A binder at this site must cover exposed aliphatic and aromatic side chains on helices and an adjoining strand, while accommodating the polar and charged groups at their edges. The target is a response regulator from Mucilaginibacter, possibly a single domain of the protein, and the binder is a 120-residue nanobody. All complexes described here are models, and the binding outcomes are predicted from them rather than measured.

Target sequence: MKNRILLIDDDKLTLSITSLILEKRGYVIKRHERVEGIYDAIEEFEPHLIILDARLPDGDGREVCRDIKLNTNLQHIQVIMCSGLMDIMESYNQQGPPDGVIPRPFDMDQFLNLIHNKLPLAA

Starting nanobody sequence: EVQLAESGGGLVEPGGSLRLSCAASGRISSIRYMGWGRQAPGKQRELVATIFDEGITYYVDSVKGRFTISRDNAKNTVYLQMNSLKPEDTAVYYCNANAVLRDGNSSSSWGQGTQVTVSS

Folding the sequences together gives this model.
Amino acid sequence: MKNRILLIDDDKLTLSITSLILEKRGYVIKRHERVEGIYDAIEEFEPHLIILDARLPDGDGREVCRDIKLNTNLQHIQVIMCSGLMDIMESYNQQGPPDGVIPRPFDMDQFLNLIHNKLPLAA
Amino acid sequence: EVQLAESGGGLVEPGGSLRLSCAASGRISSIRYMGWGRQAPGKQRELVATIFDEGITYYVDSVKGRFTISRDNAKNTVYLQMNSLKPEDTAVYYCNANAVLRDGNSSSSWGQGTQVTVSS
């Protein structure tokens, strides 16, 4: 069974490149570009991991992270914040902090290792 | 609260090297990141290098390839190896950390600073 990763970022080029790399590693990828519709995407796709940008066109991804981690029905989902350094550092000061972070720009090997380490084996 | 104890600053010639250390202490449950900022006279403090819990590193562009951040998890200590130093690296270097305390609260702290001077 392949692990499912939901990528949430408004940069279409970044999403396309990241999706290709992760798909070659055997992950199933769904892309999403804004705060609106995230919970419908979660319900439909049932991700094991969400990779989430703090800066989305219609809101703050750190608040989405908080809401996921404080929701007993969703808190099992791993959340990695992938954003600028200050945004990810500040995400640790909130309720419902992320399970992992990676600052931009990032080393691809570090990124892939973080994802591997955060994904559960079969549930 | 987290206390940070910095050391390793000093005077060095251009092209030289220094190694900074910073030890975190307090009622710490876990450390989320440790790192270094610097402030030159008349300038704002800038973040220089950070190491996160999973070993992920960040460097400001001006130090990439010259500075290396590392951590000793057993000692809650971070190091900054500074090679090929330039006069532009002259600044007070401050350690910073974010940690989860034993009471579950987050704590962000900065150290007192250590002077690095690269003489021209």

Residues are numbered sequentially along each chain, without an antibody numbering scheme. In the starting model, the nanobody's CDR2 lies across target Leu85, Ile88, Met89 and the strand from Val101 to Pro103, reaching Gln110, Leu114 and Lys118. CDR1 meets target Met89 and Tyr92, framework Leu47 rests against target Leu85 and Met89, and Asn98 of CDR3 forms a hydrogen bond with target Asn93. This design is the initial running best.

The first design carries F52R in CDR2, replacing a phenylalanine that sits among target Leu85, Ile88, Met89, Val101 and Pro103. This variant is predicted to be a far worse binder than the running best. No reliable pose emerges, so the arginine's contacts are unknown. A charged guanidinium group would probably be costly to bury among these nonpolar side chains.

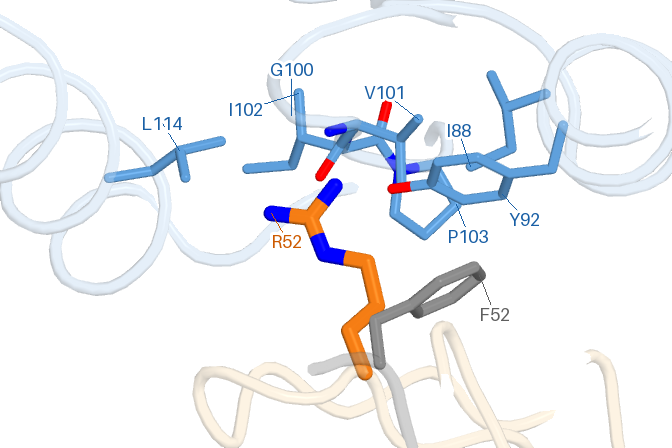
F52R laid onto the earlier design's pose near target Ile88, Tyr92, Val101 and Pro103, with the old side chain in gray, the new one in orange and target residues in blue. Dashes in these pictures mark polar contacts in a single prediction; the text goes by what most predictions agree on, which may be fewer bonds.

The next design, F52Y, adds a hydroxyl to the same ring in the same hydrophobic cluster. The nanobody is now expected to bind much less readily, and its position on the target is uncertain. The cluster may offer the hydroxyl neither room nor a hydrogen-bonding partner.

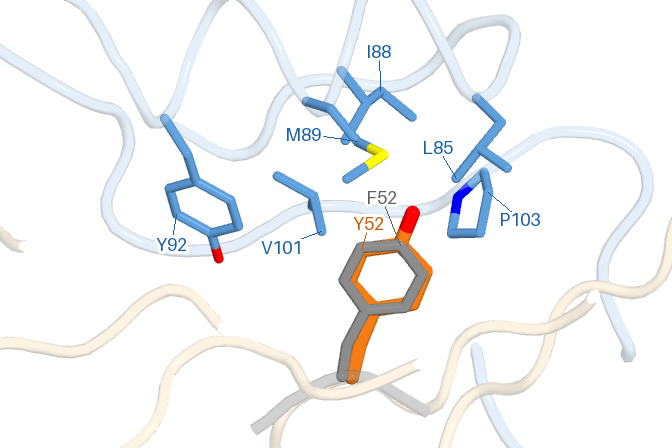
F52Y with target Leu85, Ile88, Met89, Val101 and Pro103.

Y58R replaces a CDR2 tyrosine that lies against target Leu85 and Pro103. Judged against the running best, it confers greatly diminished predicted binding. The model yields no dependable complex. Aromatic faces pair well with leucine and proline, and a flexible, charged arginine is probably a poor replacement for that flat surface.

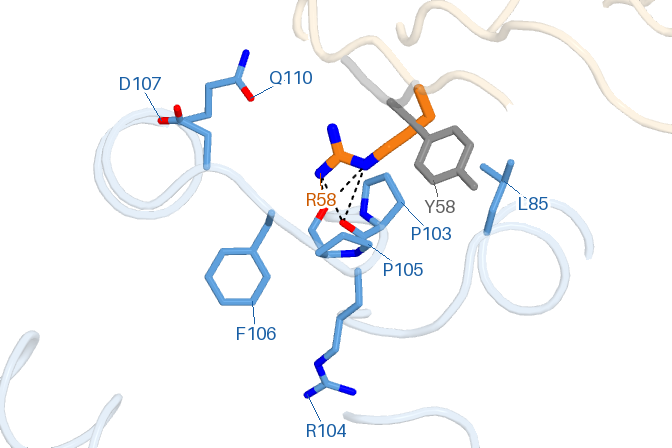
Y58R with target Leu85, Pro103 and the neighboring residues Arg104 to Asp107.

T50I alters a CDR2 threonine in contact with target Met89. As modeled, it appears to impair binding severely. With no trustworthy pose, the contacts cannot explain why a nonpolar residue fares poorly beside methionine. One possibility is that isoleucine, a bulkier β-branched residue, has an awkward shape for this space.

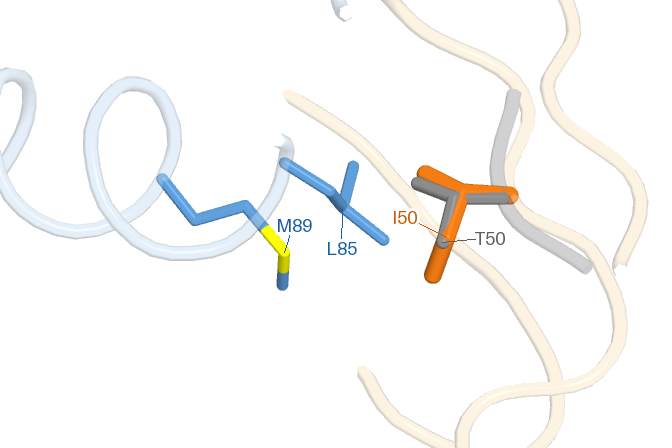
T50I with target Leu85 and Met89.

E54V removes a CDR2 glutamate that rests on target Leu114 and forms a salt bridge with target Lys118. The variant is predicted to be a weaker binder than the running best. Valine keeps the Leu114 contact, but the salt bridge is gone, as is the hydrogen bond from binder Thr57 to target Gln110. The carboxylate therefore seems to contribute both charge pairing and some positioning of the loop.

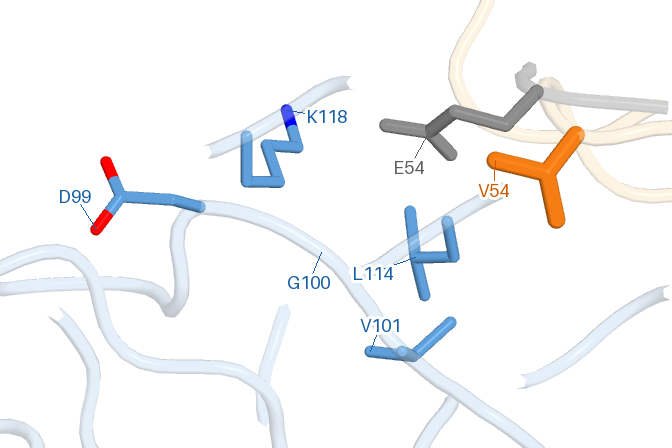
E54V with target Val101, Leu114 and Lys118.

In CDR1, Y33P replaces a tyrosine that touches target Met89 and Tyr92. The variant's predicted grip is far looser than before, and no clear binding arrangement is found. Proline removes the aromatic surface and also restricts the backbone, and either effect could be responsible.

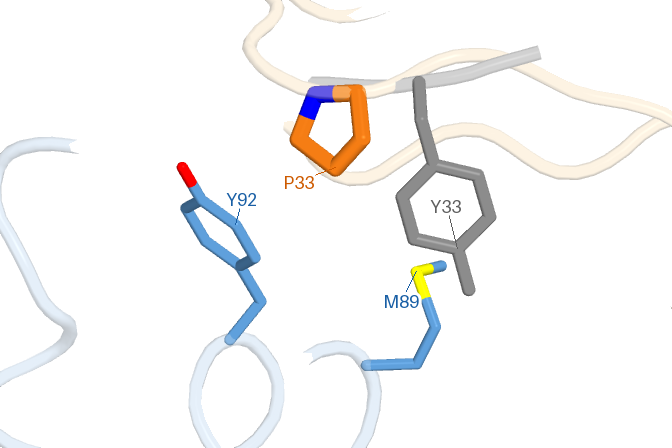
Y33P with target Met89 and Tyr92.

The following design combines Y33M, at that same tyrosine, with I56S, at a CDR2 isoleucine that contacts target Ile102, Pro103 and Gln110. It is computed to be a much worse binder than the running best. The complex is not confidently placed. Methionine lacks the ring and serine gives up nonpolar bulk against the strand, but their effects cannot be separated.

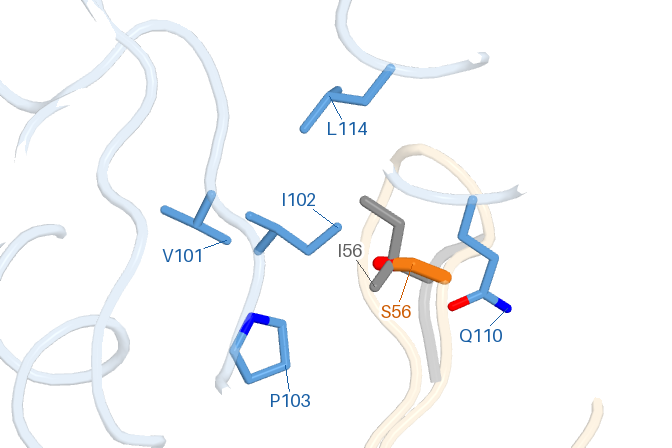
I56S laid onto the earlier design's pose, with target Ile102, Pro103, Gln110 and Leu114.

Y33P is next paired with E54D, changing both the tyrosine beside target Met89 and Tyr92 and the glutamate beside target Leu114 and Lys118. This nanobody is predicted to bind far less readily, again without a credible pose. Aspartate keeps the charge on a shorter side chain, but because Y33P alone causes a large predicted loss, little can be inferred about E54D.

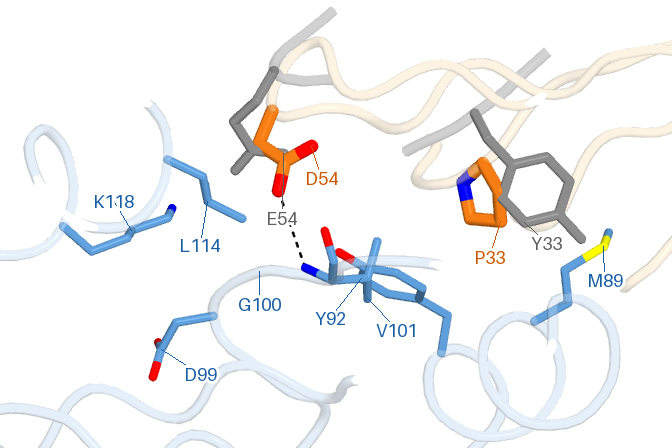
E54D and Y33P with target Met89, Tyr92, Leu114 and Lys118.

R32V replaces a CDR1 arginine that lies against target Tyr92 and donates a hydrogen bond to its backbone. Relative to the running best, it confers sharply diminished binding in the model. Its contacts cannot be assigned with confidence. Valine is short and has no planar group, so it may be unable to cover the tyrosine as arginine does.

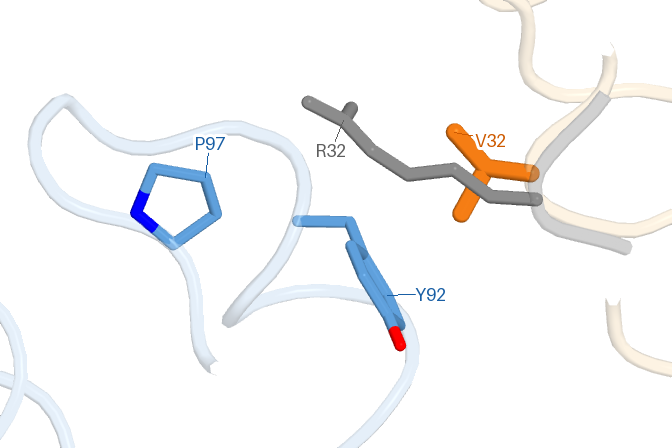
R32V with target Tyr92 and Pro97.

Another design combines I56V in CDR2 with S106P in CDR3. The original isoleucine contacts target Ile102, Pro103 and Gln110, while the serine only grazes target Tyr92. The pair appears to enhance modeled binding, and this design becomes the running best. Val56 retains Ile102 and Pro103 but no longer packs against Gln110, Pro106 lightly brushes target Tyr92 and Asn93, and binder Phe52 gains contact with Tyr92. A smaller nonpolar residue may let CDR2 settle differently, and proline may stiffen CDR3, but neither substitution can be credited alone.

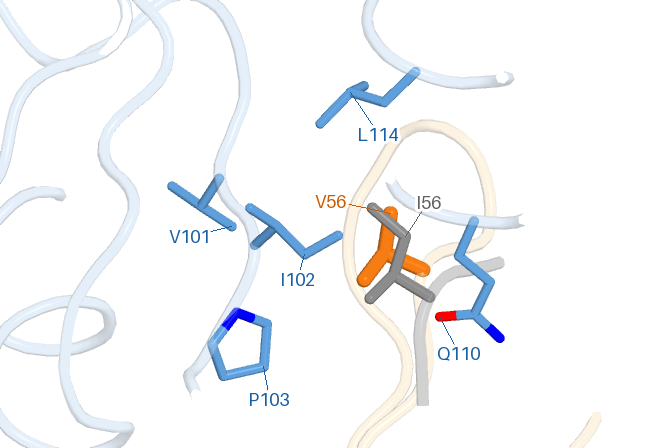
I56V with target Ile102, Pro103, Gln110 and Leu114.

F52Y is then tested on this background, where the phenylalanine contacts target Leu85, Ile88, Tyr92, Val101 and Pro103. The variant is predicted to be a much weaker binder than the running best, and it has no well-defined pose. The same result on both backgrounds supports the inference that this cluster does not readily accept a hydroxyl on the ring.

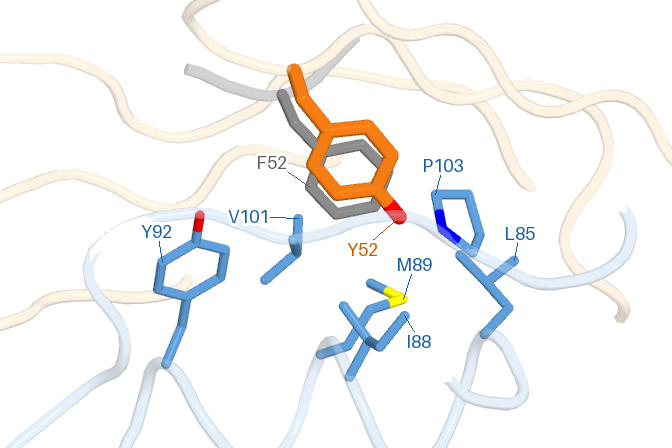
F52Y on the updated background, with target Leu85, Ile88, Tyr92, Val101 and Pro103.

T50Y returns to the threonine beside target Met89. The variant's computed grip is tighter than before, and Tyr50 is carried forward with Val56 and Pro106. The tyrosine still contacts Met89 and acquires no new partner. An aromatic face can pack favorably against methionine's sulfur and methyl group, so the contrast with isoleucine may reflect shape more than hydrophobicity, although the two were tested on different backgrounds.

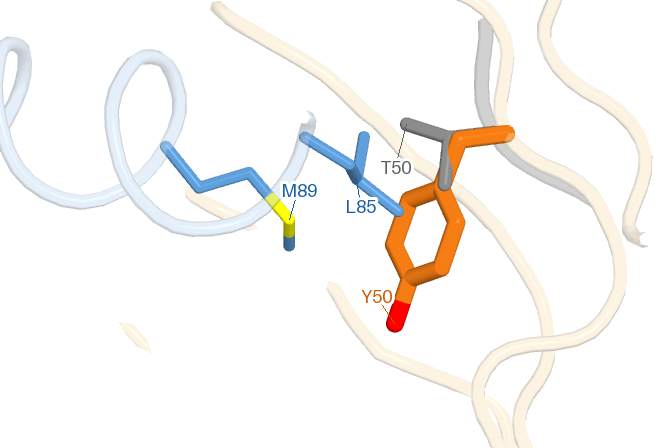
T50Y with target Leu85 and Met89.

R32H revisits the CDR1 arginine, which in the current model rests on target Tyr92 without its earlier backbone hydrogen bond. This variant is predicted to be a better binder than the running best and takes its place. Histidine maintains the Tyr92 contact, and binder Phe52 regains contact with target Met89. Arginine and histidine both present a planar group, which valine lacks, and the compact imidazole may allow neighboring residues to fit more closely.

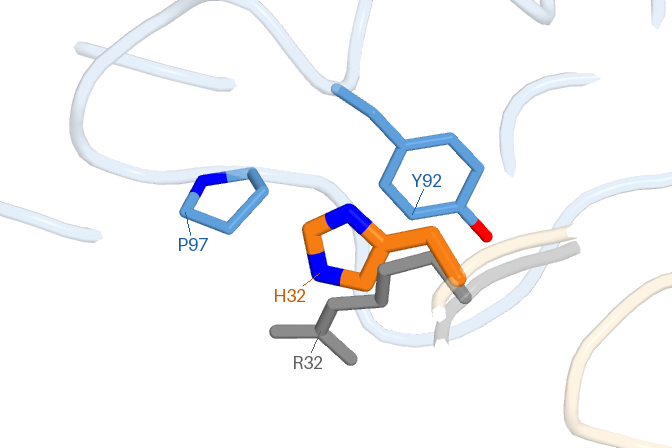
R32H with target Tyr92 and Pro97.

H32W is then combined with N96M. The histidine lies on target Tyr92, and the CDR3 asparagine makes only marginal contact with target Met89. The nanobody is now predicted to bind much less readily. Trp32 touches target Tyr92 and additionally Pro97, Met96 has no persistent target contact, and binder Pro106 loses the packing it has by now developed against target Asn93. The larger ring may displace the loops, or methionine may disturb CDR3, and the design does not distinguish between these causes. The running best retains His32 and Asn96.

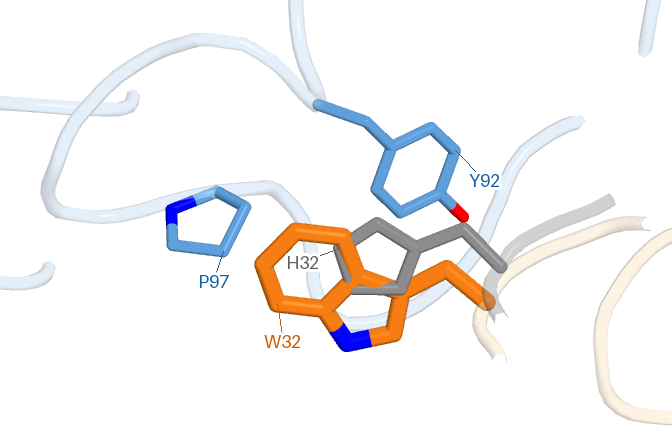
H32W with target Tyr92 and Pro97.

Y33R is paired with T57Y. The CDR1 tyrosine contacts target Met89 and Tyr92, and the CDR2 threonine forms both backbone and side-chain hydrogen bonds with target Gln110. Judged against the running best, the pair confers greatly diminished predicted binding. No convincing pose is obtained. Arginine would bring charge to a largely nonpolar contact, and tyrosine could not place its hydroxyl where threonine does, so either may contribute.

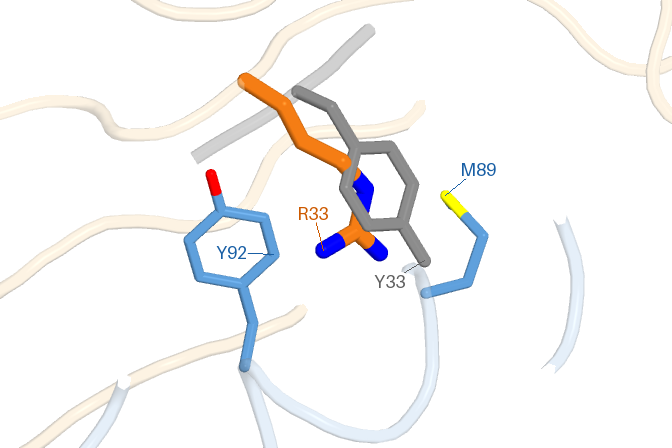
Y33R with target Met89 and Tyr92.

The best design overall carries R32H, T50Y, I56V and S106P. It is predicted to bind far better than the starting nanobody, and its interface is modeled with confidence.

Final nanobody sequence: EVQLAESGGGLVEPGGSLRLSCAASGRISSIHYMGWGRQAPGKQRELVAYIFDEGVTYYVDSVKGRFTISRDNAKNTVYLQMNSLKPEDTAVYYCNANAVLRDGNPSSSWGQGTQVTVSS

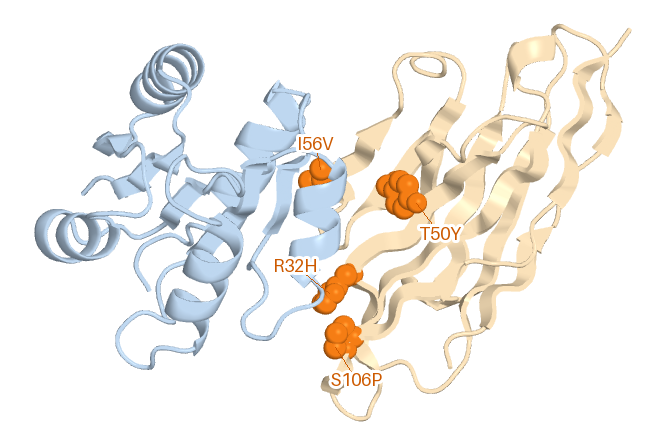
The whole final complex, with the target in pale blue, the nanobody in pale orange and the side chains that differ from the start as orange spheres.

For this target, the predictions favor aromatic side chains around its hydrophobic patch. Binder position 52 is best served by phenylalanine, against target Leu85, Ile88, Met89, Tyr92 and Val101. Tyrosine is favored at position 33 against Met89 and Tyr92, at position 50 against Met89, and at position 58 against Leu85 and Pro103. Position 32 prefers a compact planar group, histidine, on target Tyr92.

At the margins, the models favor binder Glu54 paired with target Lys118, and Val56 on target Ile102 and Pro103 together with Pro106 beside target Asn93. The best design also retains binder Leu47 on the hydrophobic patch and the hydrogen bonds from binder Thr57 to target Gln110 and from binder Asn98 to target Asn93, although none of these residues was varied alone. The predictions disfavor arginine at positions 52 and 58, a ring hydroxyl at 52, isoleucine at 50, valine at 32 or 54, and proline at 33. Every design that replaces Tyr33 is predicted to bind far worse, whereas the case against tryptophan at 32, serine at 56, tyrosine at 57 and methionine at 96 rests only on paired substitutions.